The starting design is a nanobody (VHH) of 120 residues, and the model finds no settled way for it to sit on its target, a DUF982 domain-containing protein from Rhizobiaceae. All structures and binding outcomes here are computed predictions, with nothing measured in an experiment.

Target sequence, possibly one domain of the protein: MDPGRWDTPVTFEEDDRGGFRTITSAEEAARALLKRWPVDDGEEFWEAQRVCLAVMQGERPAEDSRSAFLKAAAEAGVFIRDQ

Starting nanobody: QVQLQESGGGLVQPGGSLRLSCAASGFTSDEFLMSWVRQAPGEGREWVSSIRGDDGRTFYAKSVKGRFTIARDNVKNTLYLLMDSLKSDDTAVYYCAKFAMDSGRLGESWGQGTQVTVSS

In silico complex, binder last:
Amino acid sequence: MDPGRWDTPVTFEEDDRGGFRTITSAEEAARALLKRWPVDDGEEFWEAQRVCLAVMQGERPAEDSRSAFLKAAAEAGVFIRDQ
Amino acid sequence: QVQLQESGGGLVQPGGSLRLSCAASGFTSDEFLMSWVRQAPGEGREWVSSIRGDDGRTFYAKSVKGRFTIARDNVKNTLYLLMDSLKSDDTAVYYCAKFAMDSGRLGESWGQGTQVTVSS
């Protein structure tokens, strides 16, 4: 069982060439935030990292990391595709 | 195992400047975020600034943007925080932190902190 797995995946645009990535867990969100994440303001980015770690440690519900990732995506201007 | 040691804190007057350093040792990859986080007495930890390992992009909390500069020496694996125009509410213990994926697991390392006091 993967700690931090979400009921609803998030699909987001990685670059402007139409590349999309689907993630389903706090771990996948943390990896996305650590590599090539486009941020102008890092407060939601920092918060998302903290929440993902807490979820992976069993201290917060998995859905908290999904919500935090979506906020970081909004901060960074990352397009989220509806599923 | 990553080890972090902060230095450069001290007592300064308002409007003054300090440079903090964080010496890092241990395994490093480009899947990391190095950060400065501060904690004033009786308060929770407040994120200050981060730098990302893969591209060197920098991020700042709104409260310090324009006054603080984060930098990293890639050769020495040393993180810096240049603090200008210091105010009394910048008084805190400043911690260096590293968040990294290691063998598929997100991990964190923290230093012991260095005290910055801004007082007239």

Residues are numbered sequentially along each chain, without an antibody numbering scheme.

## Trial 1: L33K

Per the model, binding after L33K in CDR1 moves downward relative to the starting design. A hydrophobic side chain becomes a charged one, but neither design is placed reliably, so contacts cannot explain the drop. The leucine stays.

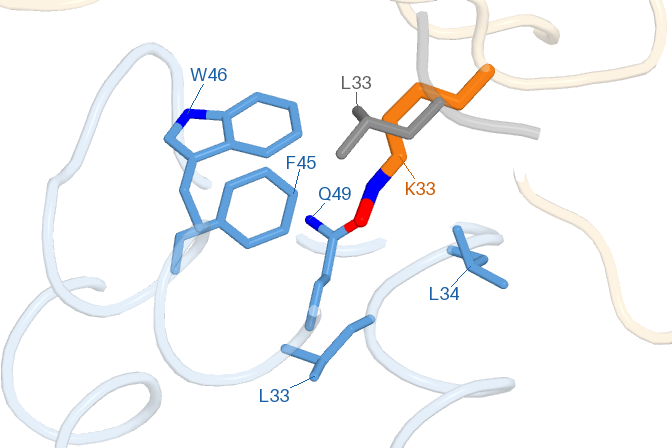
L33K, with the old side chain in gray, the new one in orange, and target Leu33, Leu34, Phe45, Trp46 and Gln49 in blue. Throughout, dashed lines are the polar contacts of just the one model drawn; the text counts only contacts that most of the models share.

## Trial 2: R52F

The R52F variant shows poorer predicted binding than the start. This CDR2 change trades a positive charge and hydrogen-bond donors for an aromatic ring. The pose is uncertain before and after, leaving the cause open, and the arginine is kept.

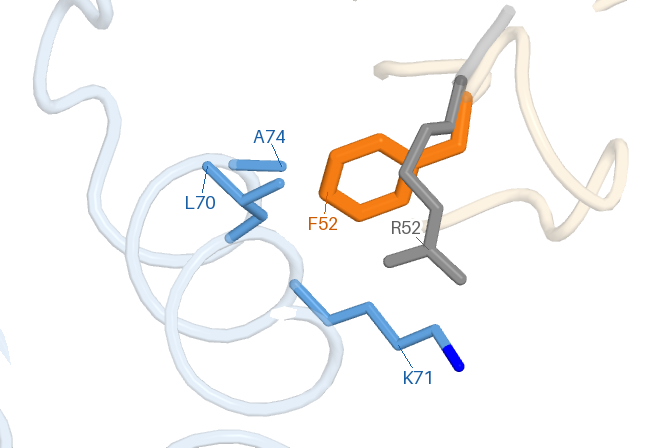
R52F, with the old binder laid onto the new pose and target Leu70, Lys71 and Ala74 drawn.

## Trial 3: F99V

As I read the prediction, F99V is a loss for binding against the start. Valine offers CDR3 less hydrophobic surface than phenylalanine, though without a dependable pose no particular contact can be blamed. The start remains the best design so far.

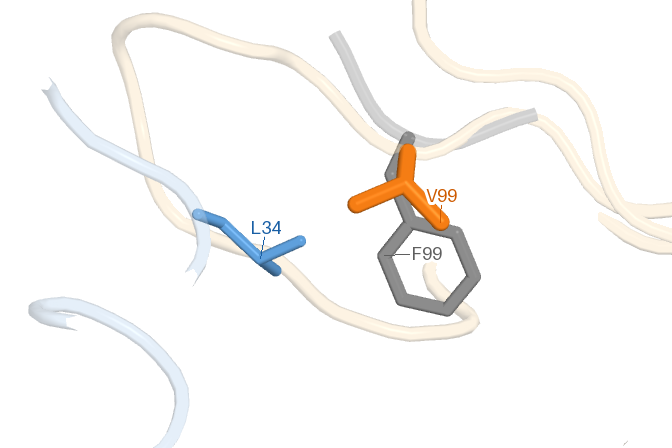
F99V, with the old binder laid onto the new pose and target Leu34 drawn.

## Trial 4: S35R

Flag on S35R: a predicted affinity gain. With serine at this CDR1 position the nanobody has no clear placement. With arginine it has one, in which the new side chain forms a salt bridge with target Asp40, lies against Trp46 and hydrogen-bonds to Gln49. Arginine's reach and branched, charged tip probably let it link the target's loop to the adjoining helix. The change is carried forward.

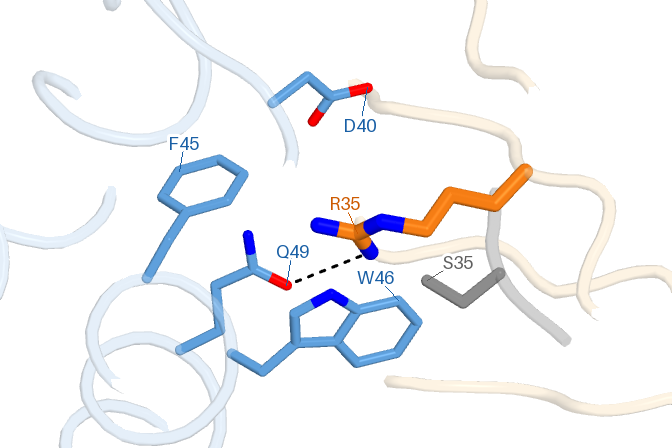
S35R with target Asp40, Phe45, Trp46 and Gln49.

## Trial 5: R52L

Modelled binding after R52L falls far below that of the best design so far. Binder Arg52 rests against target Arg36 and hydrogen-bonds to the backbone of Trp37. A leucine side chain cannot make that bond, which may be why the variant has no reliable pose. The change is dropped.

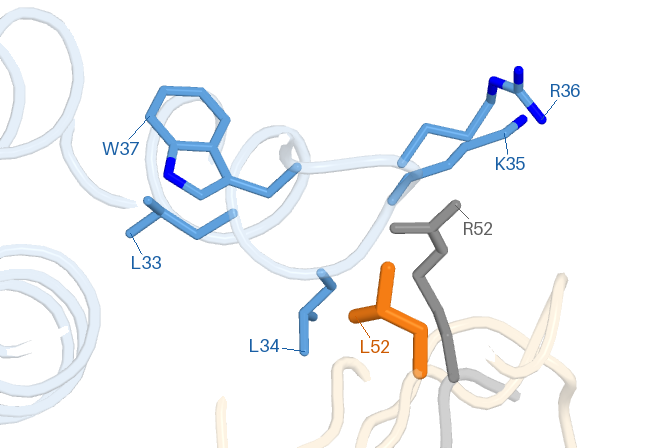
R52L with the target stretch from Leu33 to Trp37.

## Trial 6: E108L

The E108L variant shows much better predicted binding. In CDR3, the glutamate only grazes target Leu53, whereas leucine packs against Gln49 and Arg50. Both target residues have polar tips, but their hydrocarbon stems can plausibly support a nonpolar neighbour.

The rest of the interface adjusts too. Binder Arg35 gains a hydrogen bond to the backbone of target Asp40, and binder Arg52 leaves target Arg36 and Trp37 to bond with the backbone of Leu33 and Leu34. The gain may come from both the packing and this rearrangement. E108L joins S35R in the best design so far.

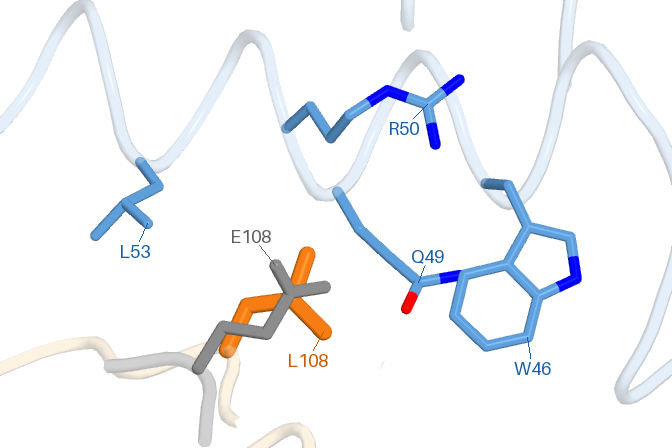
E108L with target Trp46, Gln49, Arg50 and Leu53.

## Trial 7: D54A

I read D54A as a large loss for predicted binding. The CDR2 aspartate hydrogen-bonds to the backbone of target Arg36, while alanine simply leans on Lys35. Binder Arg52 slips from the backbone of target Leu33 and Leu34 to that of Lys35 and Trp37, and binder Arg35 loses its backbone bond to target Asp40. The aspartate seems to hold CDR2 in register, and it stays.

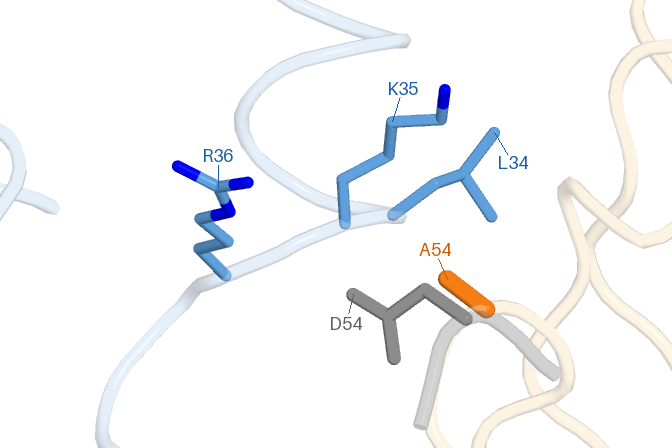
D54A with target Leu34, Lys35 and Arg36.

## Trial 8: F99P

Flag on F99P: a large predicted affinity loss. Binder Phe99 sits against target Leu33, Leu34 and Gln49, and with proline the model can no longer place the nanobody with confidence. Removing the aromatic ring from this mostly nonpolar patch is a likely cause, and proline may also constrain CDR3. The change is discarded.

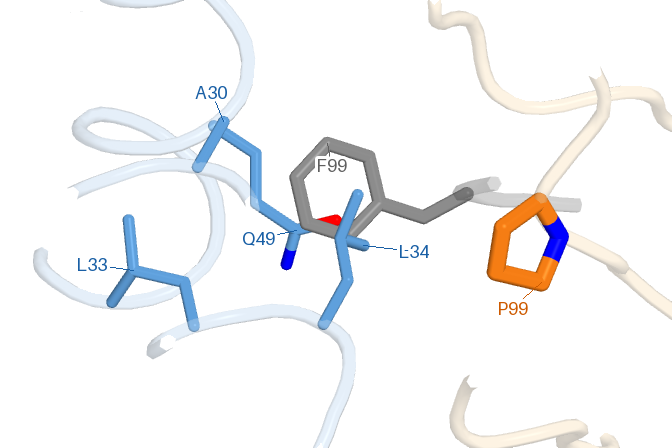
F99P with target Ala30, Leu33, Leu34 and Gln49.

## Trial 9: R35L

Per the model, R35L sends binding sharply downward from the best design so far. Binder Arg35 hydrogen-bonds to target Gln49 and the Asp40 backbone while lying on Trp46, and the leucine variant has no settled pose. Hydrophobic bulk alone apparently cannot replace that reach and bonding, so arginine is retained.

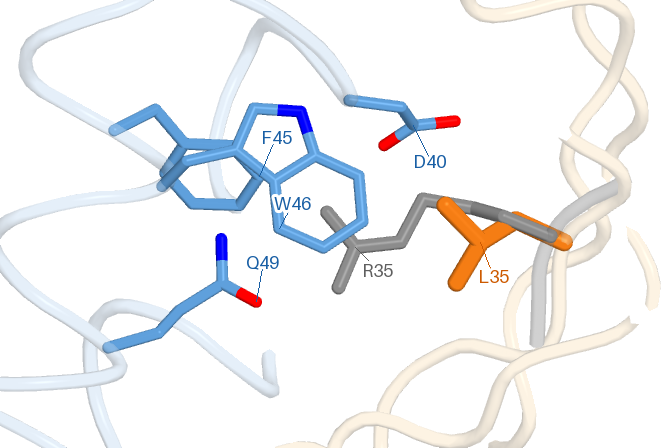
R35L, with the variant laid onto the earlier design's pose and target Asp40, Phe45, Trp46 and Gln49 drawn.

## Trial 10: R35K

The R35K variant shows much poorer computed binding. Lysine keeps the contact with target Trp46 but not the hydrogen bonds to Gln49 and the Asp40 backbone. Binder Leu33 also comes off target Asp40, and binder Arg52 loses the backbone of target Leu33 and Leu34. Charge alone seems insufficient here, and the spread of donors on arginine's guanidinium group probably matters. The arginine stays.

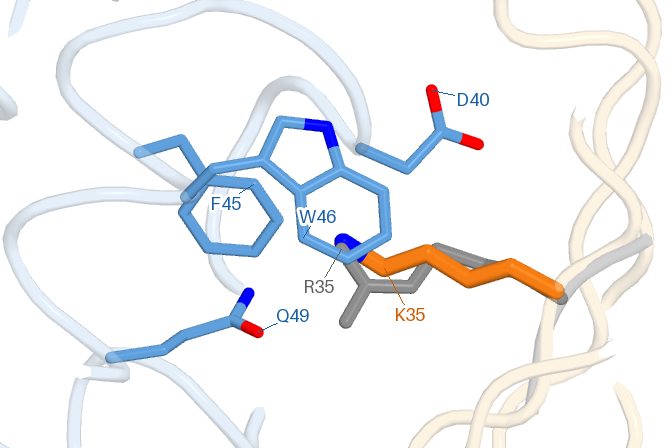
R35K with target Asp40, Phe45, Trp46 and Gln49.

## Trial 11: R52S

The way I see the prediction, R52S is a major loss for binding. In the best design so far, Arg52 hydrogen-bonds to the backbone of target Leu33, Leu34 and Val39 and forms a salt bridge with Asp40. Serine is uncharged and presumably too short to span these groups. The pose becomes uncertain, and the change is not kept.

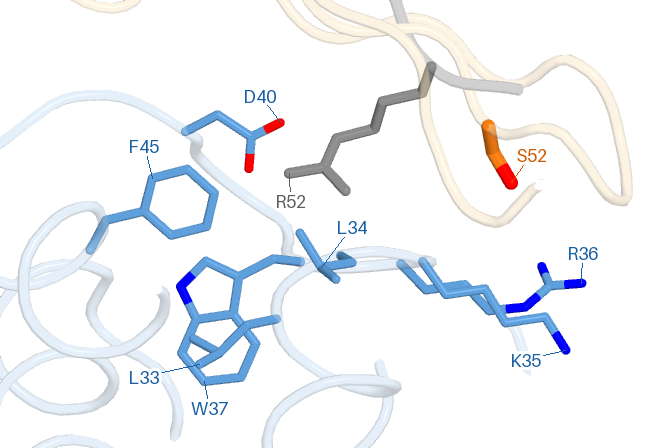
R52S with target Leu33 through Trp37, Asp40 and Phe45.

## Trial 12: F99I

Flag on F99I: a steep drop in expected affinity. Phenylalanine's packing against target Leu33, Leu34 and Gln49 gives way to a complex with no dependable arrangement. Since isoleucine is also hydrophobic, the size and flat shape of the ring appear to count. Binder Phe99 remains.

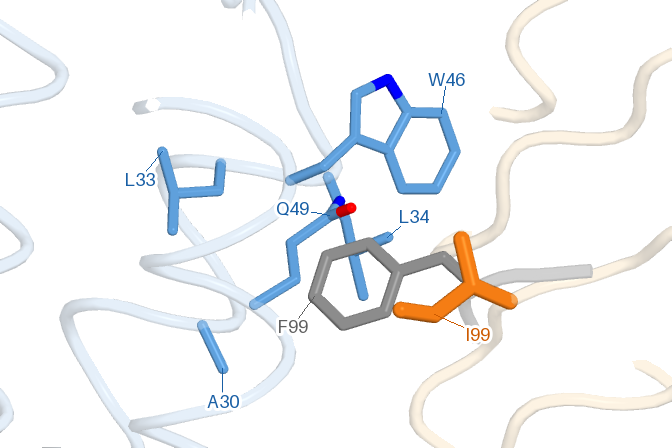
F99I with target Ala30, Leu33, Leu34, Trp46 and Gln49.

## Trial 13: F99R

Modelled binding after F99R moves far downward relative to the best design so far. Arginine is large, but it would bring a charge to where phenylalanine meets target Leu33 and Leu34, probably a poor match for those leucines. The model cannot place this variant reliably, and it is set aside.

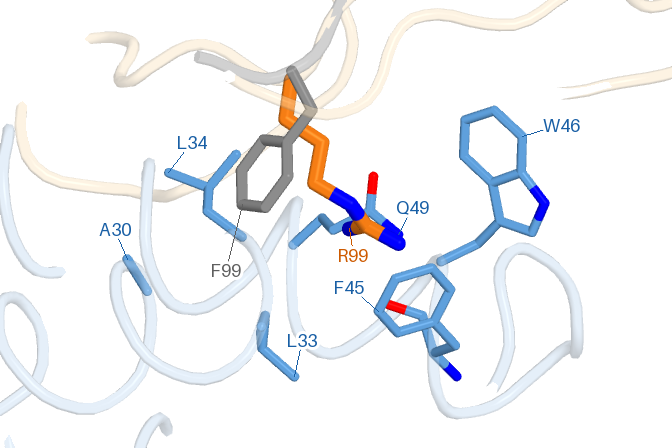
F99R, with the variant laid onto the earlier design's pose and target Ala30, Leu33, Leu34, Phe45, Trp46 and Gln49 drawn.

## Trial 14: R52N

The R52N variant shows far weaker predicted binding. In place of arginine's backbone bonds and salt bridge to target Asp40, asparagine just brushes Leu34. The pose shifts: binder Arg35 loses its backbone bond to target Asp40, binder Ser50 its packing on that residue, and binder Leu108 its packing on target Gln49. Polarity without length and charge seems inadequate, and arginine is kept.

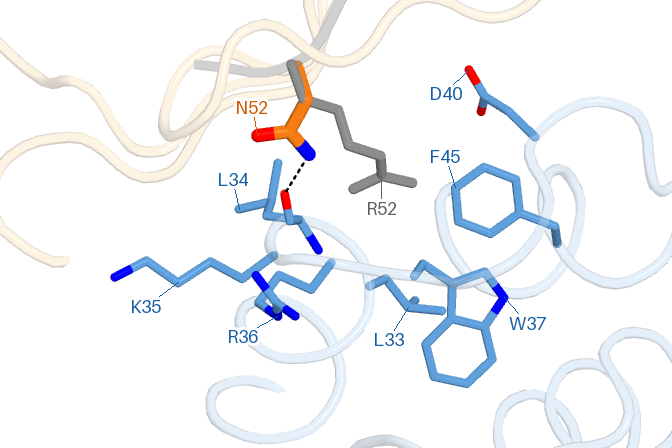
R52N with target Leu33 through Trp37, Asp40 and Phe45.

## Trial 15: R57V

To my eye, R57V is a heavy loss for modelled binding. This CDR2 arginine only skims target Arg36 and Trp37, and valine makes no consistent contact, so the direct contacts hardly explain the size of the drop. The effect may be indirect. Binder Arg52 moves from the backbone of target Leu33 and Leu34 back to Arg36 and Trp37, and binder Arg35 loses its backbone bond to target Asp40. The change is dropped.

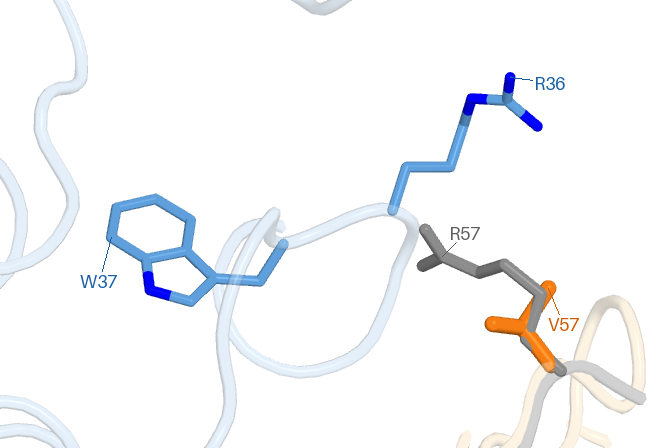
R57V with target Arg36 and Trp37.

## Trial 16: F59L

Flag on F59L: a gain in predicted affinity. Both side chains pack against target Asp40 from CDR2, but with leucine present, binder Arg57 gains a salt bridge to that aspartate. The smaller side chain may give the arginine room to approach. F59L is carried forward with S35R and E108L.

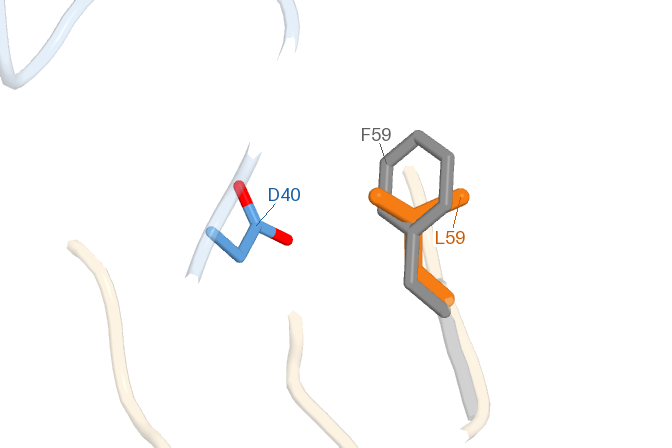
F59L with target Asp40.

## Trial 17: S50R

Per the model, binding after S50R drops well below that of the best design so far, by a large margin. The CDR2 serine touches target Asp40 and hydrogen-bonds to it. Arginine keeps the packing and forms a salt bridge, but binder Leu33 loses contact with target Asp40, and binder Arg35 and Arg57 lose their bonds to the target backbone at Asp40 and Trp37, respectively. Another bulky cation probably overcrowds this spot, so serine stays.

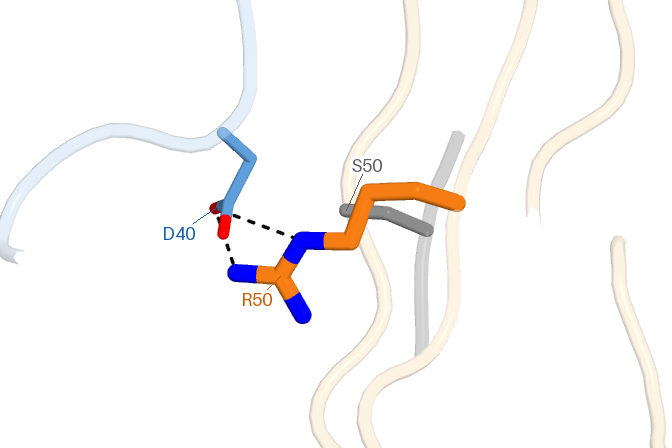
S50R with target Asp40.

## Trial 18: L106I

The L106I variant shows essentially unchanged predicted binding. Either CDR3 side chain lies against target Ala30, Cys52, Leu53 and Met56. Binder Glu31 gains a salt bridge to target Lys35 and binder Met101 gains packing on target Glu27 and Ala30, while binder Phe99 loses target Leu33. This hydrophobic patch appears to accept either isomer, and with no clear advantage the leucine is kept.

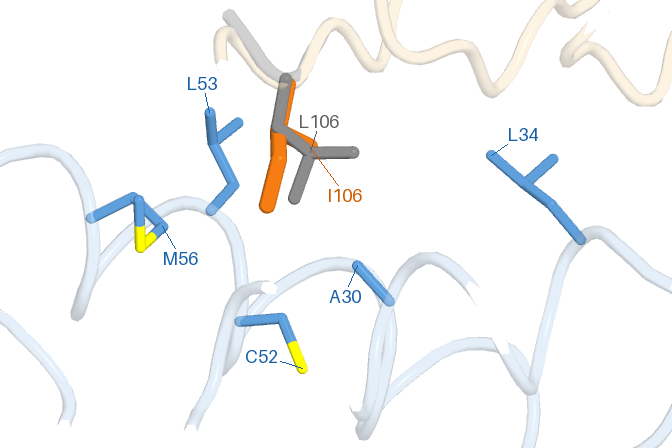
L106I with target Ala30, Leu34, Cys52, Leu53 and Met56.

## Trial 19: R35S

As I see it, R35S is a large predicted loss for binding. Restoring the starting serine removes the side chain that bonds to target Gln49 and the Asp40 backbone and covers Trp46. The pose becomes uncertain even with E108L and F59L present, suggesting that the interface still depends on binder Arg35. The reversal is not adopted.

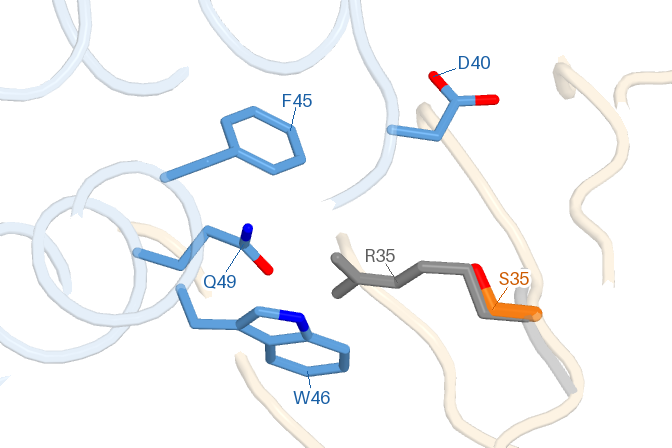
R35S, with the variant laid onto the earlier design's pose and target Asp40, Phe45, Trp46 and Gln49 drawn.

## What the target wants from a binder

The best design overall carries S35R, E108L and F59L. It has a confidently modelled interface and is predicted to bind far better than the start.

Its sequence: QVQLQESGGGLVQPGGSLRLSCAASGFTSDEFLMRWVRQAPGEGREWVSSIRGDDGRTLYAKSVKGRFTIARDNVKNTLYLLMDSLKSDDTAVYYCAKFAMDSGRLGLSWGQGTQVTVSS

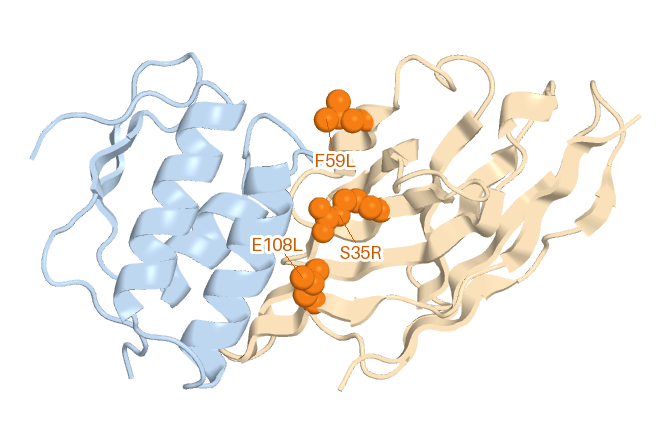
The whole final complex, with the target in pale blue, the binder in pale orange and the side chains changed by S35R, F59L and E108L as orange spheres.

The predictions favor a polar network centred on target Asp40 and its loop. Binder Arg35 links the Asp40 backbone to target Trp46 and Gln49, while binder Arg52 and Arg57 each pair a salt bridge to Asp40 with hydrogen bonding to the target backbone. No replacement tried matches arginine at these positions. Around them, the model prefers a small serine at binder position 50, aspartate at 54, and leucine over phenylalanine at 59.

On the target's helices, the predictions favor hydrophobic CDR3 side chains: phenylalanine at 99 against target Leu33 and Leu34, leucine or isoleucine at 106 against target Ala30, Cys52, Leu53 and Met56, and leucine at 108 along target Gln49 and Arg50. Binder Val37, Ala97 and Trp110 also pack around target Trp46, though no trial tests them.

The changes to avoid, on these predictions, are shortening the interface arginines (even to lysine at 35), removing the ring at 99 or the aspartate at 54, and returning to glutamate at 108. An extra arginine at 50 is also disfavored, apparently because its new salt bridge costs the contacts around it.